Researcher: The target is a putative PDDEXK endonuclease from Endozoicomonas: MSINSRQKGAAAEREFCKELLSLADIKLVRNLEQTRSGGFDLIPENQAQAQSWPWAIEVKRYASVTDSKIHGWLKQAVEQAELADKTPVLAYRADRQEWKVMLPVGQWNITPVPRGVEAYQWVTVDMGLASVVLAGSLNLQTTESMHRR

The starting minibinder is: GLRRFIVRVGRRRYRPARLPFGVRESELRIEGARVFENLVSFYVTLRGVEVILHFSEAESLRALAQ

Folding the sequences together gives this model.
């Protein structure tokens, strides 16, 4: 892991979180209680929200984006979400383009359930629609798990 | 109205398996599709918003057979 990769990762996360705060009034912060994997999850600053936050969001910001990069990033997002026992989300942005967000919206409809990327039905949406979906998980009047979407 | 969800990519035809967000077929306009590895990506416009629907190739082919 290069120093440039770490710096780009932190800046990309900050950029994404700023836009989400503007669109949906959700303040995500980096979880400073580092995981065994050495990564920082993005979780709501509000503690009650953080307790029930179901999303493991992988954030990528690069000069250009290709299908091959997206596929690799999606595999990474799924792997990290499995480690955290959360639902994977991939946010990515290329230079001079808006953010795109890949969300898992499918139902489990086969047995045995496929592993990895194929375990999910994905859609790619803009930040406007993404903010609604991500915020919708914060049904703060319930303590039910968002596990197994 | 006519609903067309079958899109040709190369020599194969593909169809979205499911519509997300409770969206009806009449609310989508399919612009095209691409295949990369085992994913089929449908580029659509939903009420003026660009959305990409992804399915496994197997699910897309199964939906076509229906």
């Amino acid at each position: 892991m290069s120093i440039n990769s770490r710096q780009k990762g932190a800046a990309a996360e900050r950029e994404f979180c700023k836009e989400l705060l503007s669109l949906a009034d959700i303040k995500l912060v980096r979880n400073l209680e580092q995981t065994r994997s050495g990564g920082f999850d993005l979780i709501p600053e509000n503690q009650a929200q953080a307790q029930s936050w179901p999303w493991a969001i992988e954030v990528k910001r690069y000069a250009s984006v290709t299908d091959s990069k997206i596929h690799g990033w999606l595999k990474q997002a799924v792997e990290q979400a499995e480690l955290a026992d959360k639902t994977p989300v991939l946010a990515y942005r290329a230079d001079r383009q808006e953010w795109k967000v890949m969300l898992p919206v499918g139902q489990w409809n086969i047995t045995p359930v496929p592993r990895g990327v194929e375990a999910y039905q994905w859609v790619t949406v803009d930040m406007g629609l993404a903010s609604v979906v991500l915020a919708g998980s914060l049904n703060l009047q319930t303590t039910e798990s968002m596990h197994r979407r | 109205g006519l609903r067309r969800f079958i899109v040709r990519v190369g020599r194969r035809r593909y169809r979205p398996a499911r519509l997300p967000f409770g969206v009806r077929e009449s609310e989508l306009r399919i612009e095209g599709a691409r295949v990369f590895e085992n994913l089929v990506s449908f580029y659509v416009t939903l009420r003026g918003v660009e959305v990409i629907l992804h399915f496994s190739e197997a699910e897309s082919l199964r939906a076509l057979a229906q």

Modeller: All structures and binding outcomes here are computed, not measured.

Researcher: Does making Arg13→Phe and Ile52→Thr in the binder sacrifice binding strength?

Modeller: Yes, predicted strength is sacrificed, so the starting sequence remains the working design. Binder Arg13, in helix 1, has no stable target contact, while Ile52, in strand 3, packs against target Thr124 and shares a backbone hydrogen bond with it. The candidate has no reliable pose, and neither replacement can be singled out.

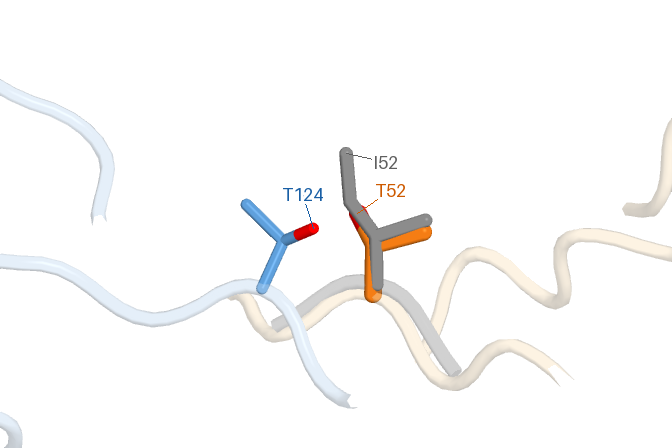
Ile52→Thr is shown by target Thr124, with the old side chain gray, the new one orange and the target blue. Throughout, dashed lines are the polar contacts of just the one model drawn; the text goes by what most predictions agree on, which may be fewer bonds.

Researcher: Classify the Phe36→Leu, Glu37→Thr candidate as affinity-enhancing, affinity-reducing or neutral.

Modeller: Affinity-reducing, by prediction, and it is dropped. Binder Phe36, in strand 1, lies against target Asp67, Ser68 and His71, and the binder's loop residue Glu37 also meets that histidine. Smaller side chains may cover this helical patch less well, though their placement is uncertain.

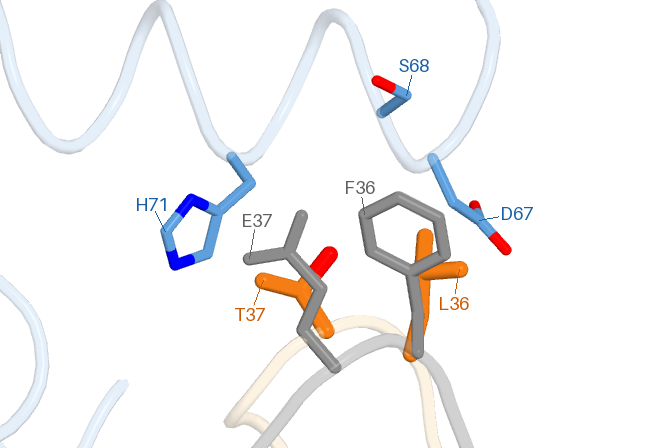
Phe36→Leu and Glu37→Thr appear with target Asp67, Ser68 and His71.

Researcher: I'm curious whether Arg13→Phe, Arg15→Lys and Ser56→Ala leave the target bound more firmly than the working design does.

Modeller: No, less firmly in the prediction, so none is kept. Binder Arg13 and Arg15 in helix 1 and Ser56 in strand 3 have no lasting target partners, and the candidate finds no clear pose. The contacts don't explain the loss.

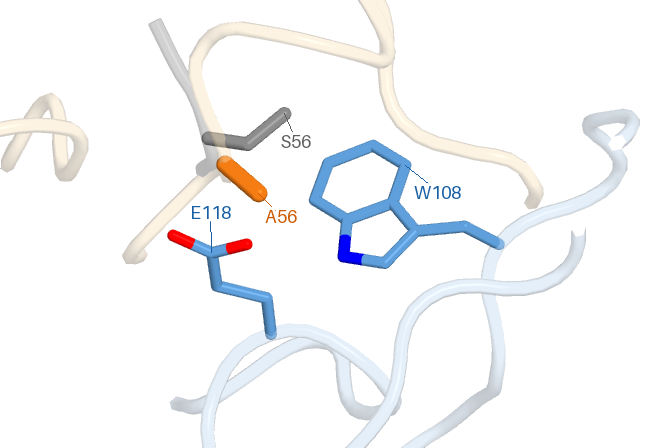
Ser56→Ala is shown with target Trp108 and Glu118.

Researcher: Do Arg18→Ser, Phe21→Leu and Val51→Ser undermine what the working design does well?

Modeller: Yes, they are predicted to undermine it and are set aside. In a binder loop, Arg18 hydrogen-bonds to target Gln121, and Phe21 covers target Val105, Val123, Leu129 and Val133. Binder Val51, in strand 3, meets target Val125. The new arrangement is unresolved, but shrinking all three plausibly gives up both polar and hydrophobic contact.

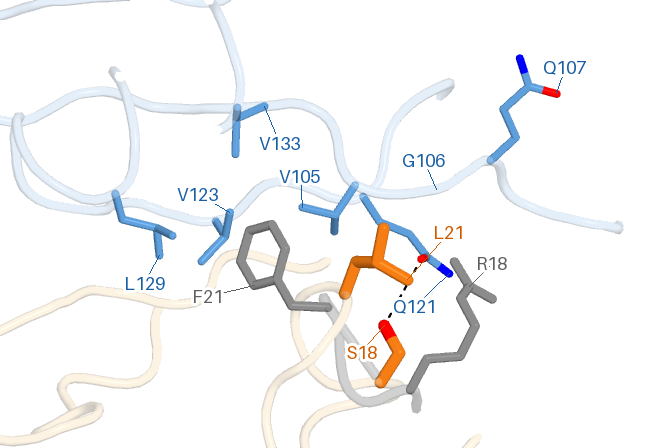
Phe21→Leu and Arg18→Ser appear with target Val105, Gln121, Val123, Leu129 and Val133.

Researcher: Do Arg18→His and Ile52→Ser weaken the interaction?

Modeller: Yes, the modelled interaction weakens, and the working design stands. Histidine may not reach target Gln121 as arginine does, and serine offers less bulk against target Thr124. Without a dependable pose, both explanations are tentative.

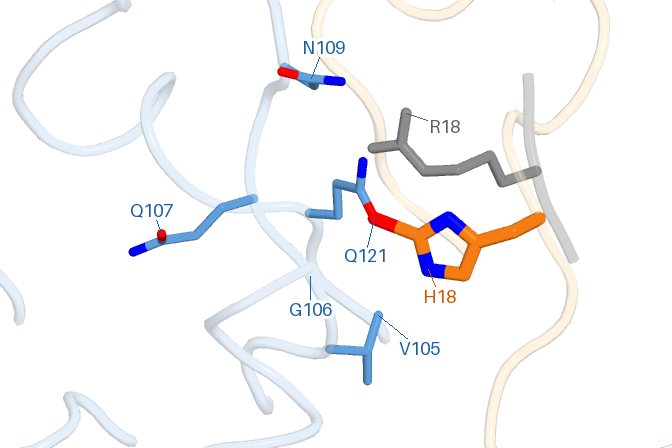
Arg18→His is shown with target Val105, Gly106 and Gln121.

Researcher: How do Arg15→Lys, Leu39→Ile and Ile52→Thr change affinity?

Modeller: They are predicted to raise it, and this becomes the working design. In binder strand 2, Leu39 only grazes target His71, whereas Ile39 packs against it, perhaps because its side chain branches closer to the backbone. Binder Thr52 keeps the backbone hydrogen bond to target Thr124 but loses the packing there. Binder Lys15, like the arginine, has no regular partner, and binder Asn38 stops packing against target Glu118. The His71 contact could contribute, but no replacement is isolated.

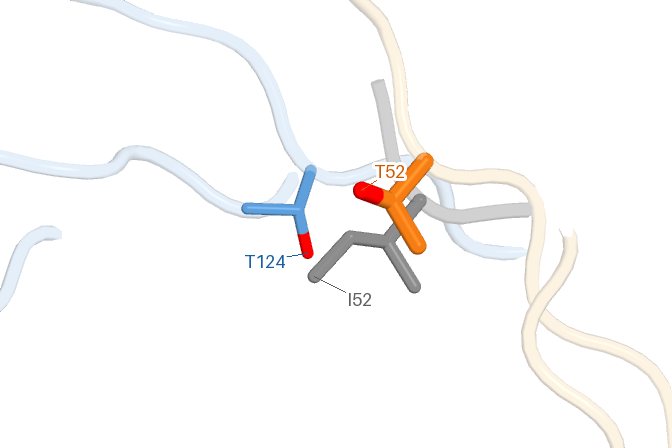
Ile52→Thr appears beside target Thr124.

Researcher: Do Phe36→Lys and Leu53→Glu sacrifice binding strength?

Modeller: Yes, a great deal of predicted strength is lost, and both are discarded. Binder Phe36 rests on target Asp67 and His71, and binder Leu53, in strand 3, on target Val123. No trustworthy pose emerges, but both replacements put a charge where a nonpolar side chain packs. Burying glutamate against valine is likely to be costly.

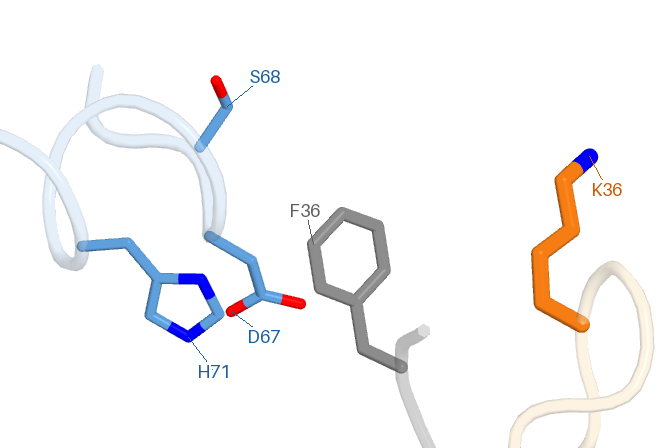
Phe36→Lys is overlaid on the earlier pose with target Asp67, Ser68 and His71.

Researcher: How would you classify the effect of Pro20→Met, Phe36→Arg and Phe55→Leu on affinity?

Modeller: Strongly affinity-reducing, as computed, so the working design stays. The binder's loop residue Pro20 sits on target Val105 and Val123, and its strand 3 residue Phe55 on target Gln121. Losing a rigid proline and two aromatic rings could loosen several parts of the interface at once, although the new contacts cannot be assigned.

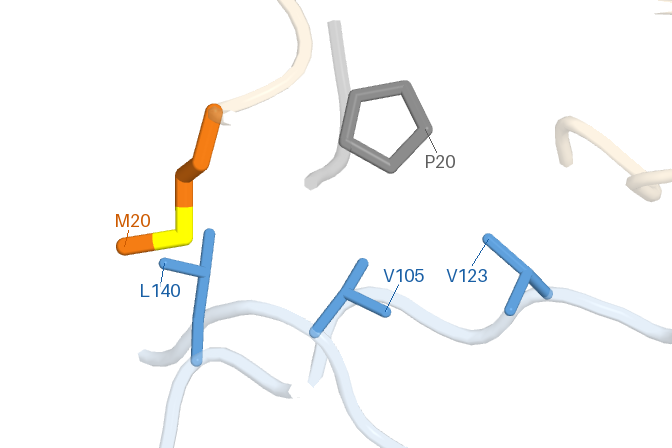
Pro20→Met is overlaid on the earlier pose with target Val105, Val123 and Leu140.

Researcher: I'd appreciate your view on whether Pro16→Gln and Phe55→Leu hold the target more firmly.

Modeller: No, far less firmly according to the prediction, and neither is retained. Binder Pro16, in helix 1, makes no consistent contact, so the only direct interaction at stake is binder Phe55 against target Gln121. Leucine may be a poor substitute for that flat ring, but the pose is uncertain and the replacements come together.

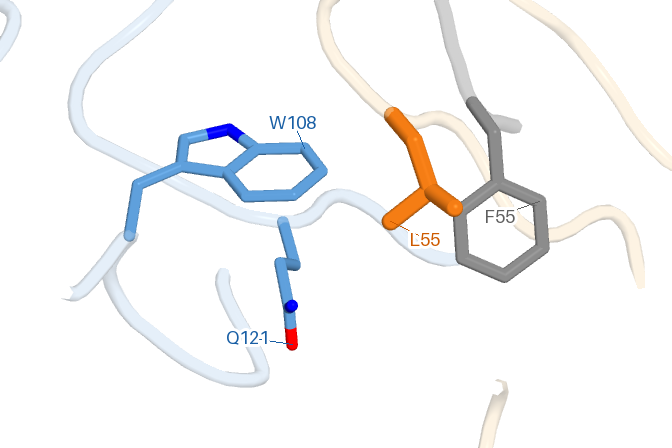
Phe55→Leu is shown with target Trp108 and Gln121.

Researcher: Do Arg34→Glu and Val51→Ala undermine the working design?

Modeller: Yes, they severely undermine its predicted binding and are left out. Binder Arg34, in strand 1, forms a salt bridge with target Asp67, which glutamate would be expected to repel. Alanine also offers target Val125 less surface than binder Val51 does. This is chemical inference, as the candidate cannot be placed reliably.

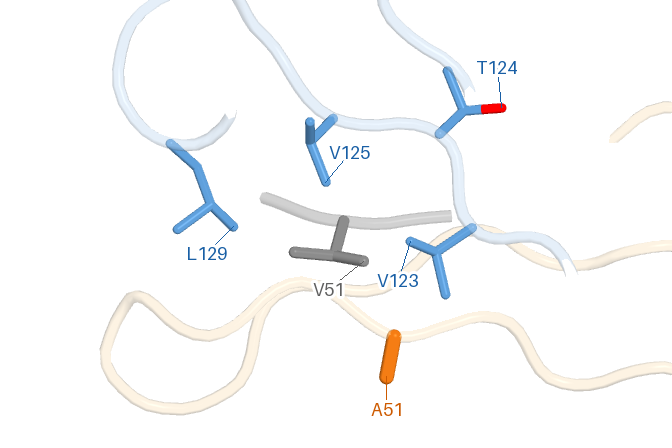
Val51→Ala is overlaid on the earlier pose with target Val123, Thr124, Val125 and Leu129.

Researcher: Do Arg47→Gly, Thr52→Ile and Ser56→Ala weaken the interaction?

Modeller: Yes, the computed interaction weakens sharply, so the working design is unchanged. The binder's loop residue Arg47 and its Ser56 have no persistent target contacts, and isoleucine at 52 makes the same backbone bond to target Thr124 in the starting design. With no clear new pose, the contacts leave this drop unexplained.

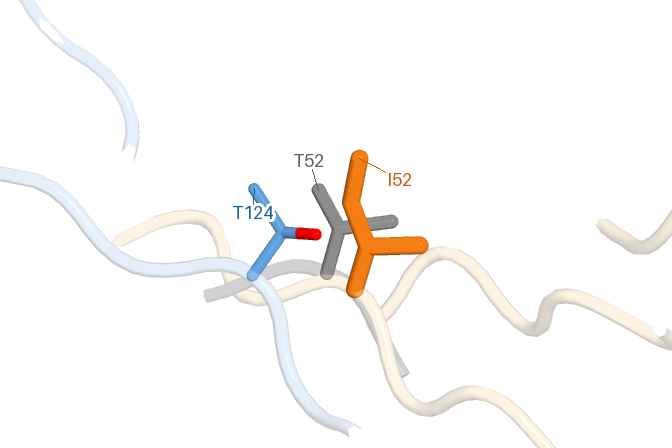
Thr52→Ile appears beside target Thr124.

Researcher: How do Pro20→Glu and Thr52→Ala change affinity?

Modeller: They are expected to lower it greatly and are not adopted. Glutamate would bring a charge to target Val105 and Val123, where the binder's proline packs. Alanine could still bond to target Thr124 through its backbone, but it favors strands less than threonine does. The pose is too uncertain to confirm either idea.

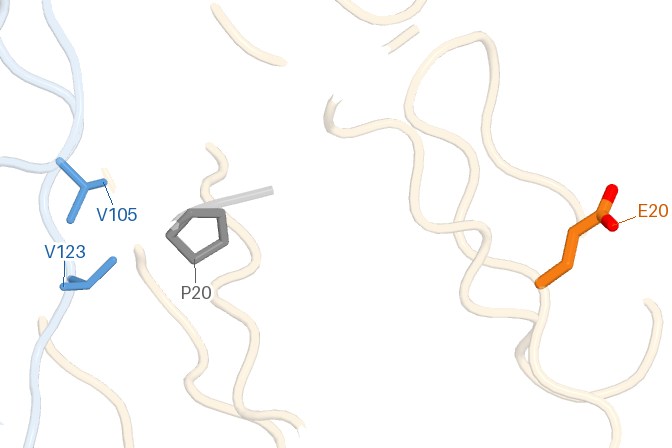
Pro20→Glu is overlaid on the earlier pose with target Val105 and Val123.

Researcher: Does pairing Pro20→Gly with Phe55→Leu sacrifice binding strength?

Modeller: Yes, predicted strength falls, and the pair is dropped. Glycine has no side chain to lay against target Val105 and Val123, and the ring against target Gln121 is again removed. Lost packing and a floppier loop are plausible causes, though no settled pose supports them.

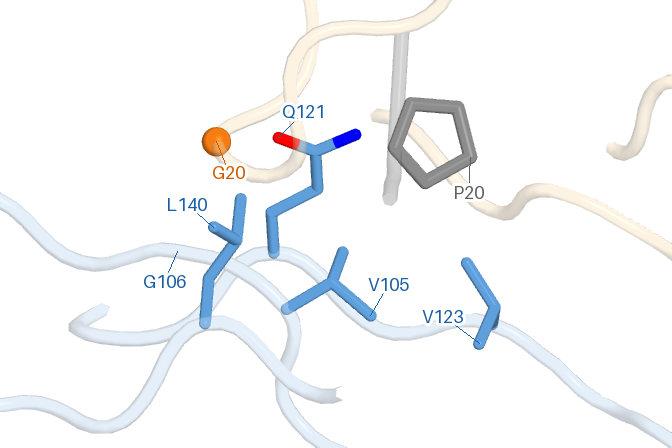
Pro20→Gly is overlaid on the earlier pose with target Val105, Gln121 and Val123.

Researcher: Classify Phe36→Lys with Glu59→Phe as affinity-enhancing, affinity-reducing or neutral.

Modeller: Heavily affinity-reducing in the prediction, so neither carries forward. Binder Glu59, in helix 2, only brushes target Trp108, and whether phenylalanine gains anything there is unresolved. Lysine at binder position 36 could in principle pair with target Asp67, yet both candidates carrying it fare badly, which suggests that the ring's packing is worth more.

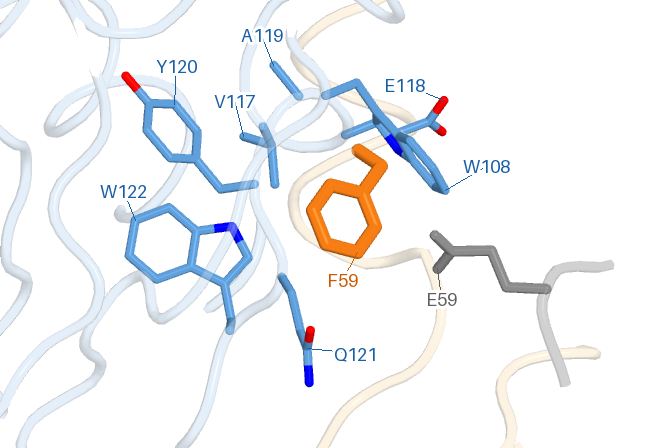
Glu59→Phe is overlaid on the earlier pose with target Trp108, Glu118 and Gln121.

Researcher: I'm curious whether Phe36→His, Ile39→Leu and Leu61→Arg leave the target more firmly bound.

Modeller: No, much less firmly as modelled, and the working design holds. Binder Phe36 and Ile39 both lean on target His71, while binder Leu61, in helix 2, has no stable partner. A smaller, more polar ring and the return to leucine may erode that packing, but the candidate's geometry is unclear.

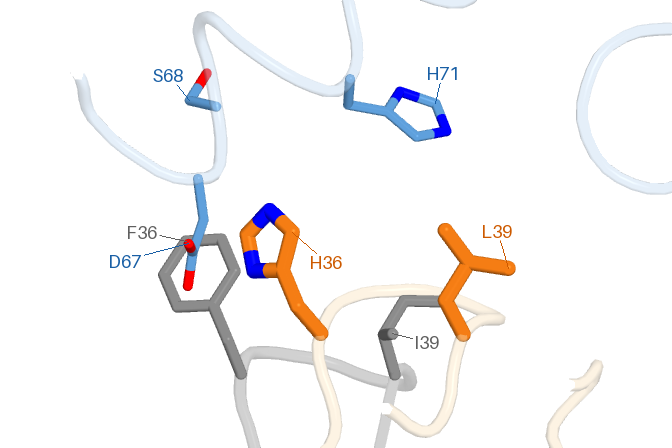
Phe36→His and Ile39→Leu appear with target Asp67, Ser68 and His71.

Researcher: Do Arg13→Phe and Pro16→Gln undermine what the working design does well?

Modeller: No, they are predicted to build on it, and both join the working design. The pose shifts, and these previously unengaged helix 1 positions enter the interface. Binder Phe13 settles on target Val105, Val123, Val125, Leu129 and Val133, a hydrophobic patch that suits a ring better than a charge. Binder Gln16 hydrogen-bonds to the backbone of target Pro104 and packs against target Val105 and Val133.

Elsewhere, binder Arg18 leaves target Gln121 for the backbone of target Gly136, binder Val9 and His54 pick up that glutamine, and binder Pro20 loses target Val123. Both replacements also occur in earlier losing candidates, so their value seems to depend on what accompanies them.

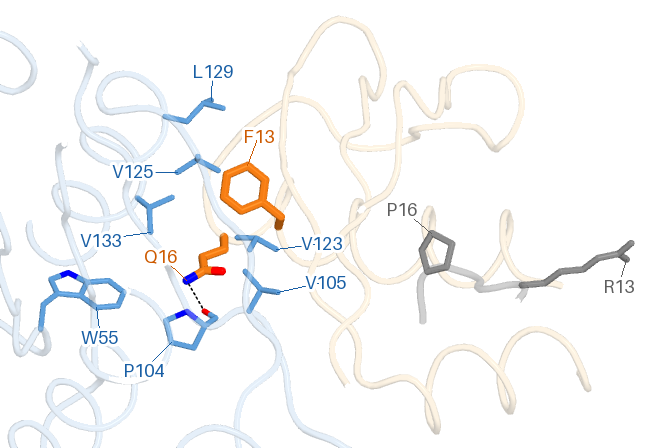
Arg13→Phe and Pro16→Gln appear with target Pro104, Val105, Val123, Val125, Leu129 and Val133, with the old binder laid onto the new pose.

Researcher: Do Asn38→Arg and Ser60→Val weaken the interaction?

Modeller: No, the predicted interaction tightens greatly, making this the working design. The binder's loop residue Asn38 only skims target Glu118, and Arg38 has no lasting contact, so a salt bridge cannot be claimed. Binder position 60, in helix 2, lacks a steady partner before and after, and binder Glu59 stops packing against target Trp108. These contacts don't account for so large a gain.

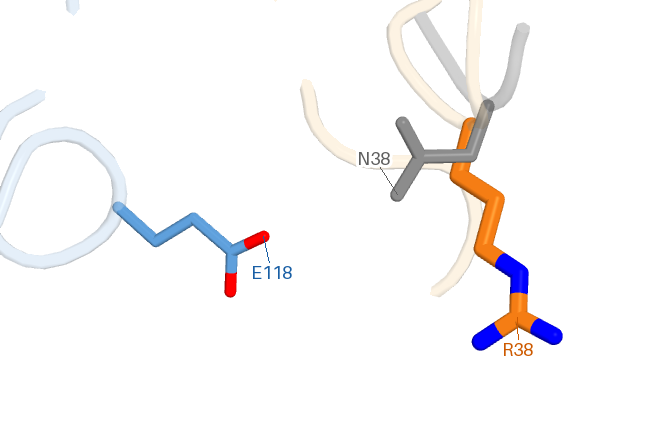
Asn38→Arg is shown with target Glu118.

Researcher: How do Tyr14→Arg and Ser56→Ala change affinity?

Modeller: They are predicted to lower it steeply and are not kept. Neither binder position, in helix 1 and strand 3 respectively, holds a target contact before or after. Binder Gln16, Leu19 and Glu59 even gain packing against target Val105, Leu129 and Trp108, respectively. The contacts give no clear reason, though an effect on the binder's own fold is possible.

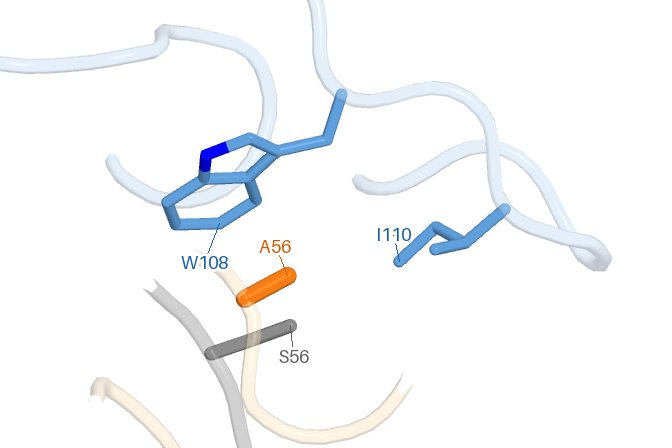
Ser56→Ala is shown with target Trp108 and Ile110.

Researcher: Which design is best overall?

Modeller: The one carrying Arg13→Phe, Arg15→Lys, Pro16→Gln, Asn38→Arg, Leu39→Ile, Ile52→Thr and Ser60→Val. It is predicted to bind far better than the start, with a confidently modelled interface.

Its sequence is: GLRRFIVRVGRRFYKQARLPFGVRESELRIEGARVFERIVSFYVTLRGVEVTLHFSEAEVLRALAQ

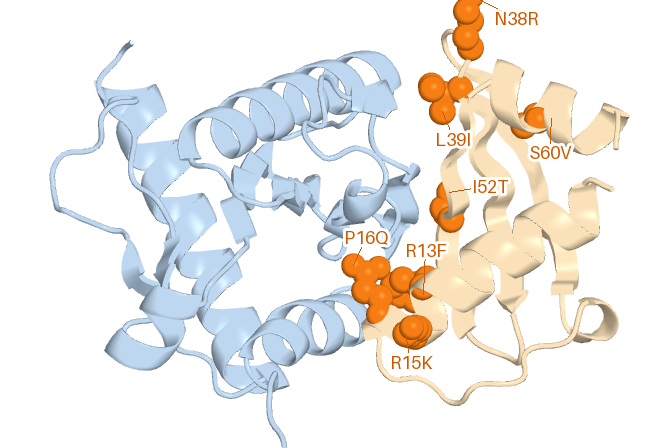
The final complex shows the target in pale blue, the binder in pale orange and the side chains that differ from the start as orange spheres.

Researcher: What does this target want from a binder?

Modeller: The predictions favor a binder strand paired with the target's own, through backbone hydrogen bonds from binder Thr52 and His54 to target Thr124 and Trp122. His54 also packs against target Met102, Trp122 and Val123. Nonpolar side chains suit the neighboring positions, with binder Val49, Val51, Leu53 and Phe55 meeting target Leu129, Val125, Val123 and Gln121, respectively.

They also favor an aromatic ring on the hydrophobic patch around target Val105 and Leu129, supplied by binder Phe21 at the start and Phe13 at the end. Hydrogen bonds surround it: binder Gln16 and Arg18 reach the target's backbone, and binder Arg12 and Glu59 reach target Gln121. At target Asp67, the preference is for the positive charge of binder Arg34 beside the ring of Phe36. Binder Arg38 and Val60 are worth keeping together, although their benefit is unexplained.

The predictions discourage charges against the target's valines, an acid facing its Asp67, and replacing binder Phe36, Phe55 or Ser56. Each warning comes from candidates with several replacements, so it describes a pattern and does not establish any single residue's effect.